Side-chain substitutions in a nanobody against a DUF3775 protein

The target is a DUF3775 domain-containing protein from Gammaproteobacteria.

Target sequence: MDRAESLRQIISFGQYREEAFDSLFNNPTDPESESVIASVEMLHAVLQKFIQGTISTDDLEEWAMFVEFRDDIDHSSIEDYIYALSNPDLMGGVDKDKIIQMAKLLEHM

Starting nanobody, numbered sequentially along the chain: QVQLQESGGGLVQPGGSLRLSCAASGFTFNYFSMSWVRQAPGEGREWVSYITLKGTVKYYADSVKGRFTIARDNVKNTLYLLMDSLKSDDTAVYYCARSKKPGGYELDFDNIDVWGQGTQVTVSS

Predicted complex (target, then binder):
Amino acid sequence: MDRAESLRQIISFGQYREEAFDSLFNNPTDPESESVIASVEMLHAVLQKFIQGTISTDDLEEWAMFVEFRDDIDHSSIEDYIYALSNPDLMGGVDKDKIIQMAKLLEHM
Amino acid sequence: QVQLQESGGGLVQPGGSLRLSCAASGFTFNYFSMSWVRQAPGEGREWVSYITLKGTVKYYADSVKGRFTIARDNVKNTLYLLMDSLKSDDTAVYYCARSKKPGGYELDFDNIDVWGQGTQVTVSS
């Protein structure tokens, strides 16, 4: 699996996410690599997975930290949301009601 | 003072088991991904295992898959490596290591900013 597809599987909670992690861990990132975009649409889909119970609070928080700290992921269009999810104490914790409200905000962008 | 202290090493026969512990102090443990790295005499360092800050993702070197288990207790600020079916090739000093970046899931020695002192594991008949 190439690096860009691995990143897309990871940030979308795709079907091949586990294979993507194995591929990523065994293939160090080249600093000149093209960035993968973390879009508003992708974030909304991830939040819906949390609301549906498909992914846990820990999954969501670690996902946000992954997106924030990878130099080859461009999260500029969702930066405020990534910041909040990476710093859950600032939100008073992550829970379903807060994520539902966040998803509603994204729908008006 | 930021510190990592390994324990649980020792002499064991092939096929035996050990549990390594790494006590973390001086920092907020659950903000950091953690690793076990080993170095055999006269060899380079080998990444053994990696665990994310909440433990949702774990990595194991092919040489230890199915035999070693990484775990963390974020209440006790302790990292573990459970080693089963030990082989002579597992003989090394085992180091607990903290990633500089809280996320990103990178196996890069430049991303390690805190090392423990190491604990010796010797597998010999």

All structures and binding effects described here are predicted by computer, and none has been measured in a laboratory.

The first trial makes the substitution T56S in the nanobody's CDR2 loop, and the modelled interface deteriorates sharply. Thr56 rests against the target's Asp58 and Glu62 and hydrogen-bonds to Glu62 through both backbone and side chain. Serine hydrogen-bonds to Asp59 and Glu62 but loses the packing and the backbone bond, which suggests that threonine's methyl group helps seat the loop. The starting design remains the parent, the best design so far and the one each new substitution is made in.

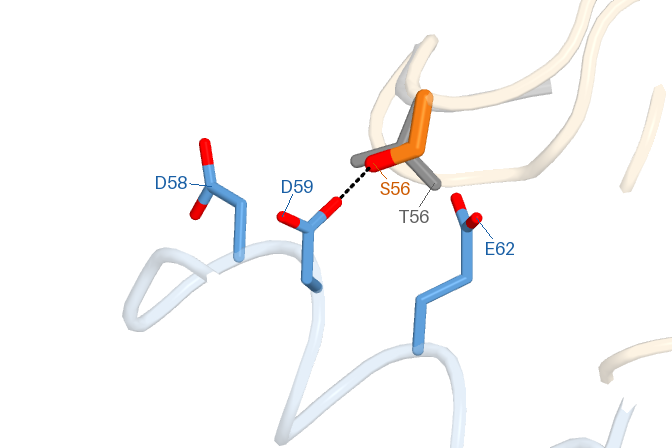
T56S with the old side chain in gray, the new one in orange, and the target's Asp58, Asp59 and Glu62 in blue. These views use one predicted model apiece and draw its polar contacts as dashes; the text goes by what most predictions agree on, which may be fewer bonds.

Y59T, also in CDR2, leaves predicted affinity about the same. Tyr59 lies against the target's Phe25, while threonine touches both Phe21 and Phe25. Elsewhere in the binder, Val57 loses Phe25, but Trp47 gains it and the Tyr60 backbone bonds to the target's Asn26. These changes may offset one another, and Tyr59 is kept.

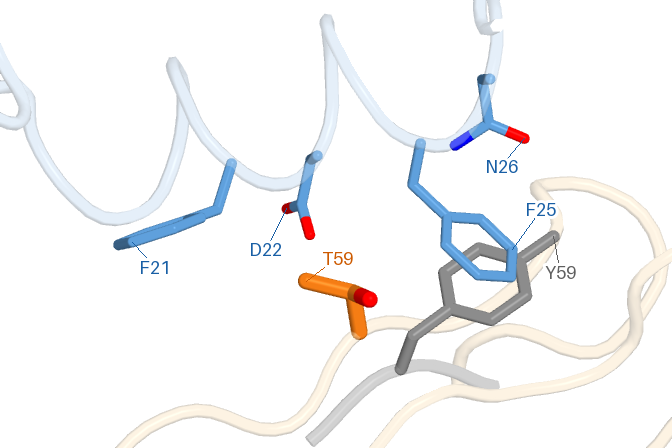
Y59T beside the target's Phe21, Asp22, Phe25 and Asn26.

With T52H in CDR2, the nanobody is predicted to bind far worse. Thr52 offers a hydrogen bond to the target's Glu62. The histidine variant cannot be placed reliably on the target, so its contacts are unknown. A bulky ring probably fits poorly where a short side chain brings a hydroxyl up to the carboxylate.

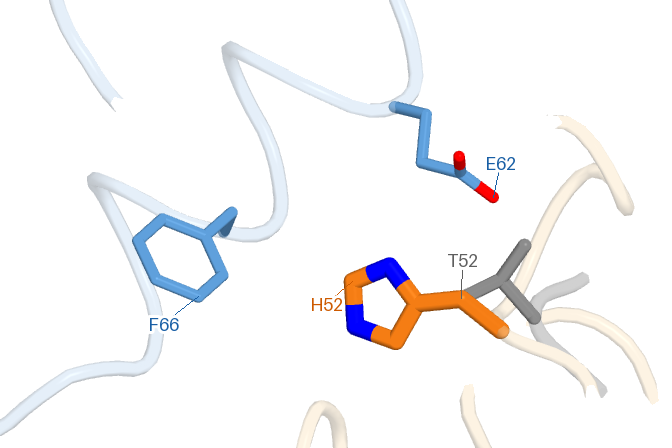
T52H with the target's Glu62 and Phe66.

V57A shortens a CDR2 side chain and comes out behind in the prediction. Valine spans the target's Phe21 and Phe25, whereas alanine reaches only Phe21. The likely cost is a looser hydrophobic fit against these neighboring aromatic rings.

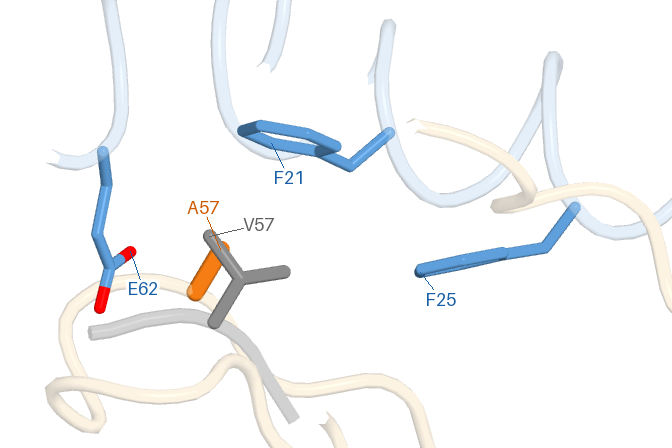
V57A near the target's Phe21, Phe25 and Glu62.

In CDR3, L107E decreases predicted affinity by a wide margin. Leu107 sits against the target's Phe25, but glutamate only grazes that ring, and the binder's Val57 loses contact with it too. A charged carboxylate is presumably a poor partner for this nonpolar surface.

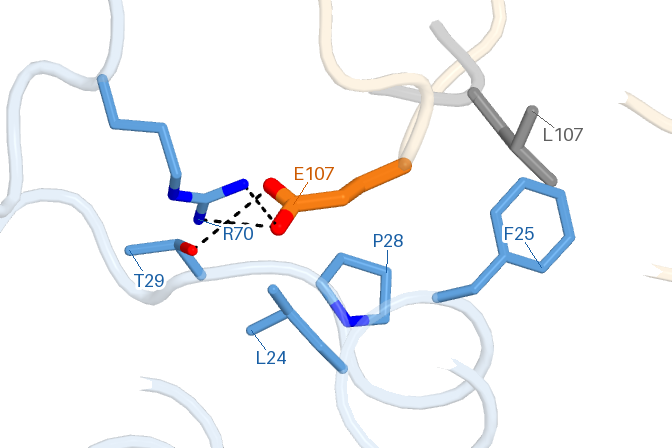
L107E among the target's Leu24, Phe25, Pro28 and Arg70.

L107F puts an aromatic ring at the same position, and the result is inferior by the score. Phenylalanine meets the target's Phe25 as leucine does, yet the binder's Val57 again parts from it. Hydrophobic character alone seems insufficient here, and the extra bulk may disturb the surrounding fit.

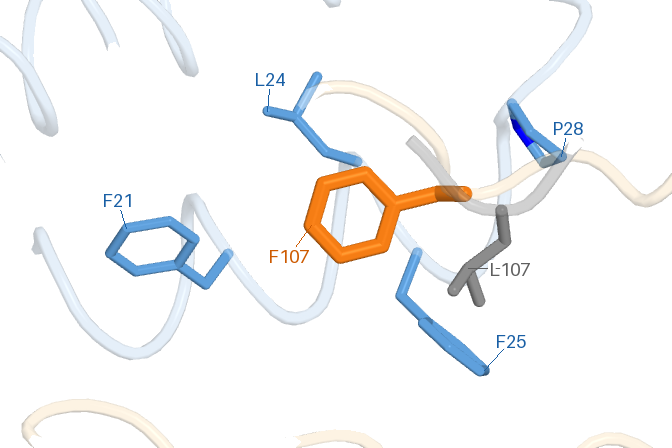
L107F alongside the target's Phe21, Leu24, Phe25 and Pro28.

Y50F removes a hydroxyl from CDR2, and the modelled interface improves. Both rings lean on the target's Phe25, so the contacts do not explain the gain. One possibility is that a plain phenyl ring is easier to bury there than one carrying a polar group with no partner on the target. The design with Phe50 becomes the parent.

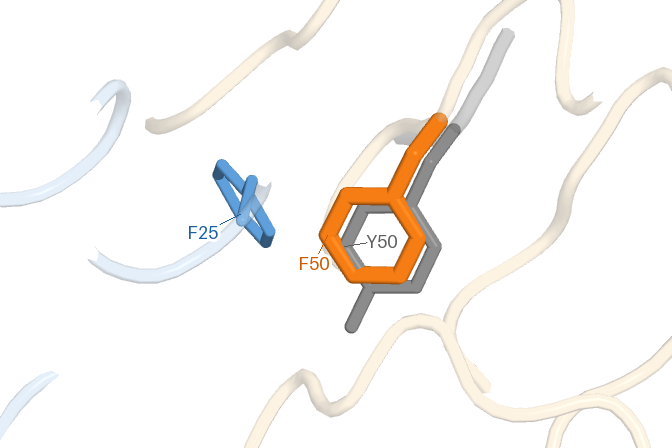
Y50F next to the target's Phe25.

The CDR2 substitution T56H comes out far behind this parent in the prediction. No dependable binding arrangement emerges to compare with threonine's contacts to the target's Asp58 and Glu62. Taken with the serine result, this suggests that the site needs threonine's particular combination of a hydroxyl and a compact branched shape.

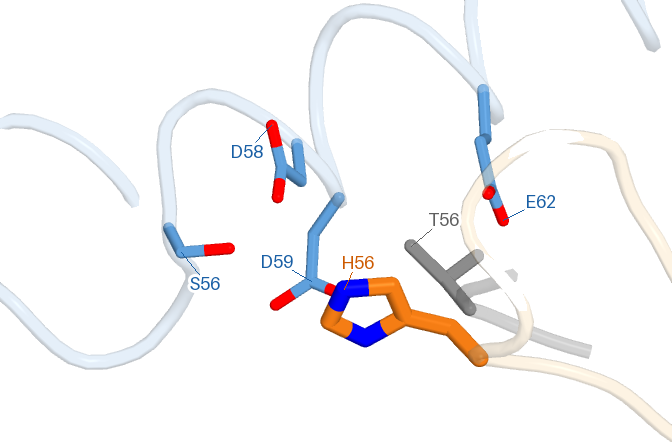
The binder's T56H with the target's Asp58, Asp59 and Glu62.

L107G removes a CDR3 side chain altogether, and predicted affinity increases. In place of leucine's packing, glycine forms a backbone-to-backbone hydrogen bond with the target's Phe25. The binder's Val57 and Tyr105 give up Phe25, while its framework residue Trp47 picks it up. The binder's Tyr59 also reaches the target's Asn26, and the Gly103 backbone bonds to the target's Arg70. Glycine's small size and flexibility plausibly let the loop settle in a way that leucine, glutamate and phenylalanine do not. The parent now carries both Y50F and L107G.

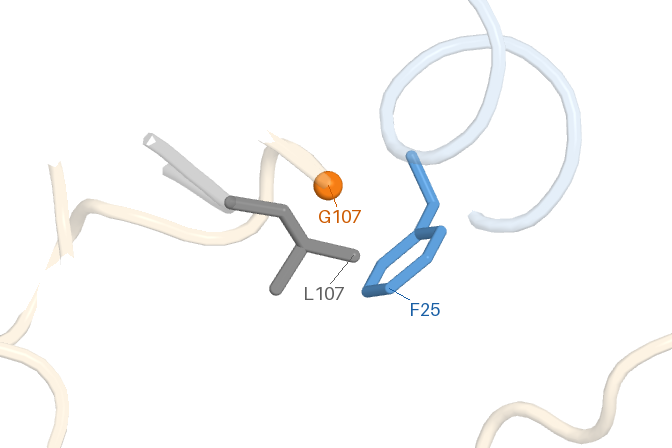
L107G beside the target's Phe25.

E106K reverses a charge in CDR3, and the design is predicted to bind much worse. In the current parent, Glu106 forms salt bridges with the target's Arg3 and Arg70 and nestles against Leu24 and Pro28. Lysine instead touches Phe25 and hydrogen-bonds to Asn26, and the backbone bonds from the binder's Gly103 and Gly107 disappear. Losing the acid probably unmoors the loop, with repulsion from the arginines adding to the cost.

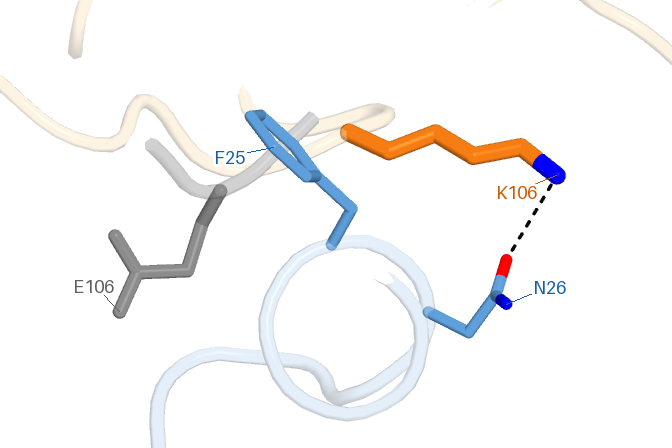
E106K, with the old binder laid onto the new pose, near the target's Phe25 and Asn26.

One residue earlier, Y105P makes the modelled interface deteriorate greatly. Tyr105 contacts the target's Phe21 and Phe66, while proline keeps Phe21 and trades Phe66 for Phe25. The binder's Tyr59 and Glu106 also lose their packing against the target's Asn26 and Leu24, respectively. The large aromatic ring may be needed to reach Phe66, and proline's constrained backbone may reshape the loop.

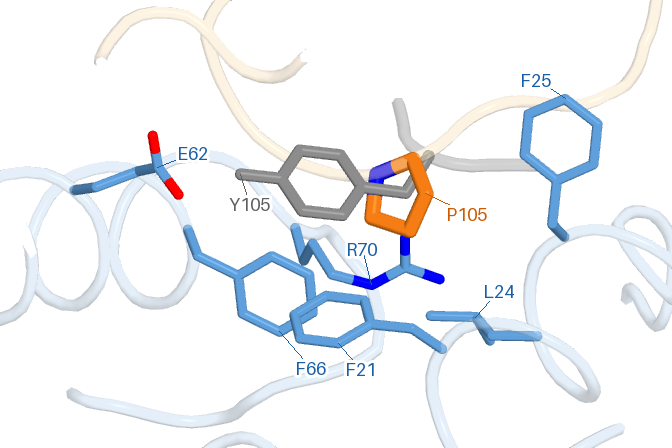
Y105P among the target's Phe21, Leu24, Phe25 and Phe66.

P102L, also in CDR3, is inferior to the parent by the score. Pro102 fits against the target's Met65 and Phe69, but leucine retains only Phe69. The binder loses the Gly103 bond to the target's Arg70 and the Glu106 salt bridge to Arg3, although its Lys65 gains a salt bridge to the target's Asp22. Proline appears both to cover a hydrophobic patch and to hold the following residues in position.

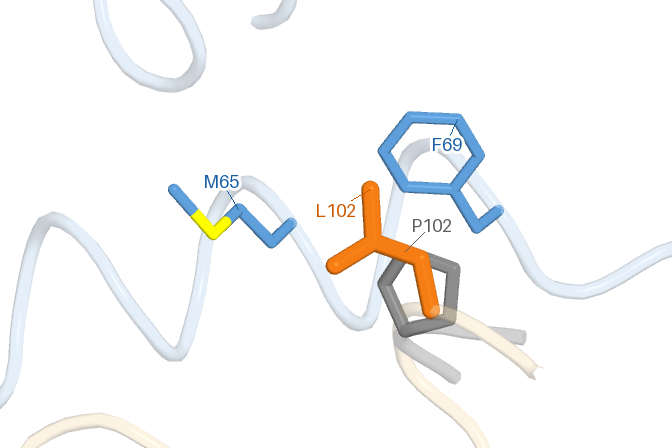
P102L with the target's Met65 and Phe69.

With E106P in CDR3, predicted affinity decreases steeply. Proline touches the target's Phe25 but cannot replace glutamate's salt bridges to Arg3 and Arg70, and the binder's Gly107 loses its backbone bond. Since a neutral residue and a positive one both fare badly here, the missing negative charge is a likely common cause.

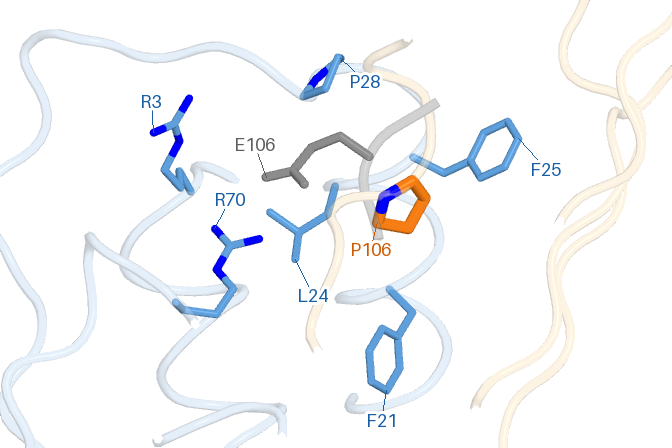
E106P near the target's Arg3, Leu24, Phe25, Pro28 and Arg70.

Back in CDR2, K54T comes out far behind in the prediction. Lys54 forms salt bridges with the target's Asp58 and Glu61. Threonine preserves lysine's packing against Asp58 and Glu62 and its backbone bond to Glu62, and even adds a side-chain hydrogen bond to Glu62. The salt bridges are gone, however, which implies that positive charge is worth more on this acidic helix than another neutral hydrogen bond.

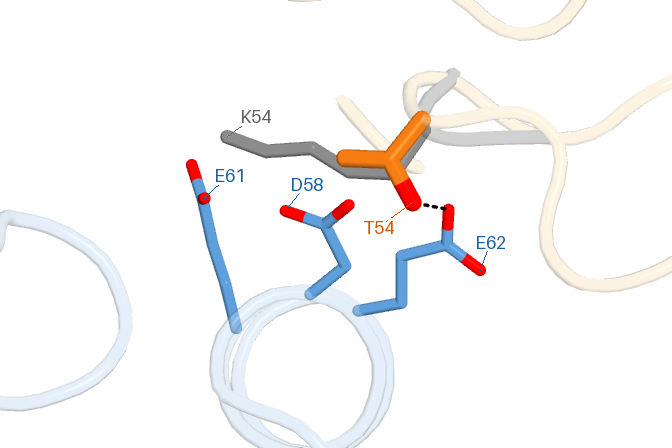
K54T alongside the target's Asp58, Glu61 and Glu62.

D108L swaps an acid for a hydrophobic residue in CDR3, and the design is roughly level with the parent by the score. Either side chain rests on the target's Pro28, and the binder's Tyr59 gains a contact with the target's Asp22. Unlike the charge at position 106, this one forms no salt bridge with the target and seems dispensable. The parent keeps Asp108.

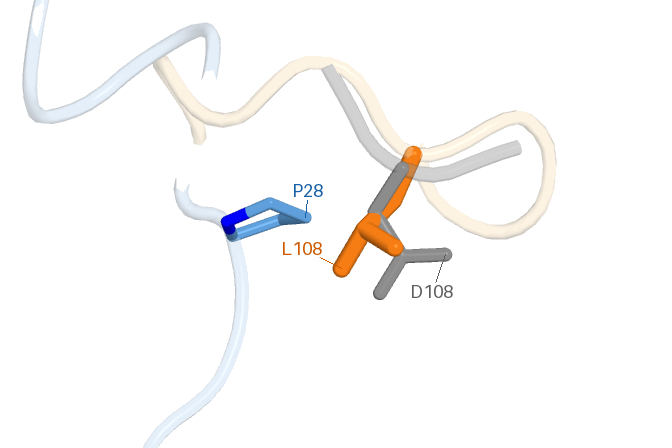
D108L next to the target's Pro28.

V57I adds a carbon to a CDR2 side chain, and the nanobody is predicted to bind far worse. Both residues touch the target's Phe21, so the differences lie elsewhere. The binder's Leu53, Pro102 and Glu106 lose contact with the target's Glu62, Met65 and Leu24, respectively, while its Lys54 and Lys65 gain contacts. The added bulk may shift the whole nanobody slightly. Given the earlier alanine result, valine looks like the best-fitting size of those tried.

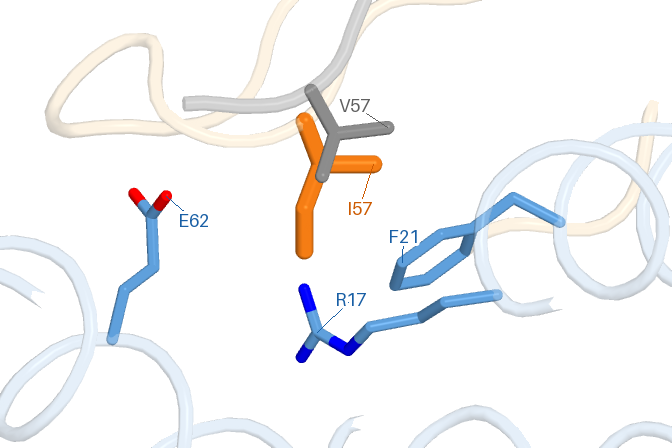
V57I with the target's Arg17, Phe21 and Glu62.

After Y59V in CDR2, the modelled interface deteriorates severely. In this parent, Tyr59 lies against the target's Phe25 and Asn26 and hydrogen-bonds to Asn26. Valine contacts Phe21 and Phe25 instead, and CDR3 loses contacts as well, including the Glu106 salt bridge to the target's Arg3. The similarly sized threonine makes little difference in the starting design, where Tyr59 has no bond to Asn26. Tyrosine may therefore matter more once that bond exists, though the two trials differ in both parent and replacement.

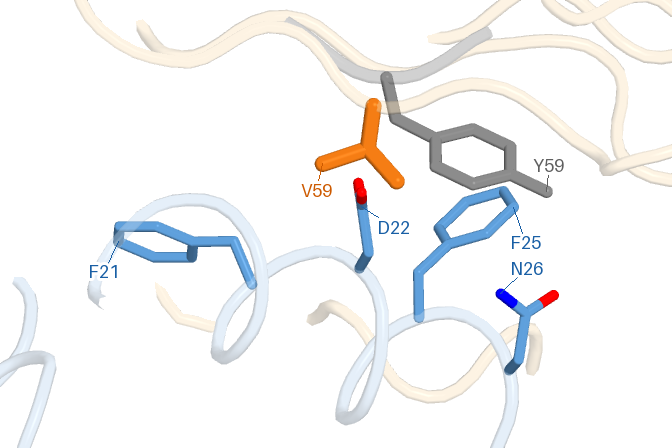
Y59V beside the target's Phe21, Asp22, Phe25 and Asn26.

G107T returns a side chain to this CDR3 position and is far inferior by the score. Threonine presses against the target's Phe25 without glycine's backbone hydrogen bond. Its binder neighbors also lose packing, Glu106 with the target's Leu24 and Asp108 with Pro28. This supports the idea that a side chain here keeps the loop from settling against the target.

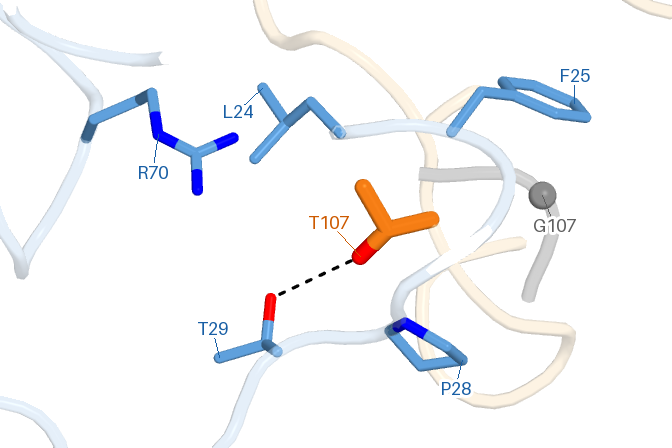
G107T among the target's Leu24, Phe25, Pro28 and Arg70.

The best design overall carries Y50F and L107G. It is predicted to bind better than the starting nanobody, and its interface is modelled with confidence.

Final sequence: QVQLQESGGGLVQPGGSLRLSCAASGFTFNYFSMSWVRQAPGEGREWVSFITLKGTVKYYADSVKGRFTIARDNVKNTLYLLMDSLKSDDTAVYYCARSKKPGGYEGDFDNIDVWGQGTQVTVSS

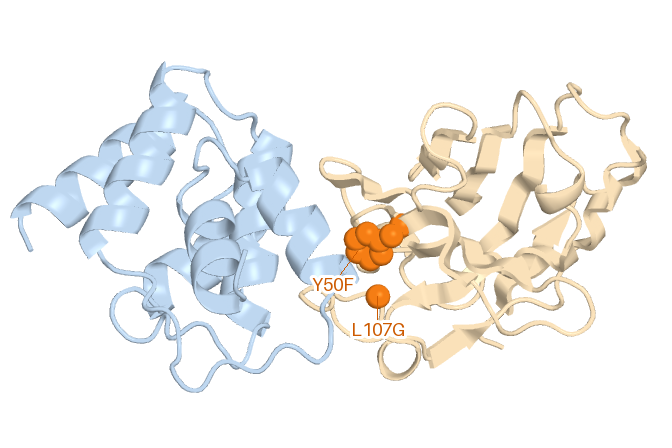
The whole final complex, with the target in pale blue, the binder in pale orange, and the Y50F and L107G positions as orange spheres.

The predictions favor a binder that meets the target's acidic helix, at Asp58, Glu61 and Glu62, with a positive charge and compact hydrogen-bond donors. In CDR2, that means lysine at position 54 and threonines at 52 and 56. Histidine at either threonine, serine at 56 and threonine at 54 are all strongly disfavored.

Around the target's Phe21, Phe25 and Phe66, they favor closely fitted hydrophobic and aromatic groups: phenylalanine at binder position 50, valine rather than alanine or isoleucine at 57, and tyrosine at 105. The binder's Tyr59 is worth keeping where it bonds to the target's Asn26, as is Pro102 against the target's Met65 and Phe69.

In CDR3, the predictions favor glutamate at 106 to pair with the target's Arg3 and Arg70, followed by glycine at 107 so that the backbone itself can bond to Phe25. Position 108 accepts either aspartate or leucine. The changes to avoid in this stretch are proline at 105 or 106, a positive charge at 106, and a bulky or branched side chain at 107.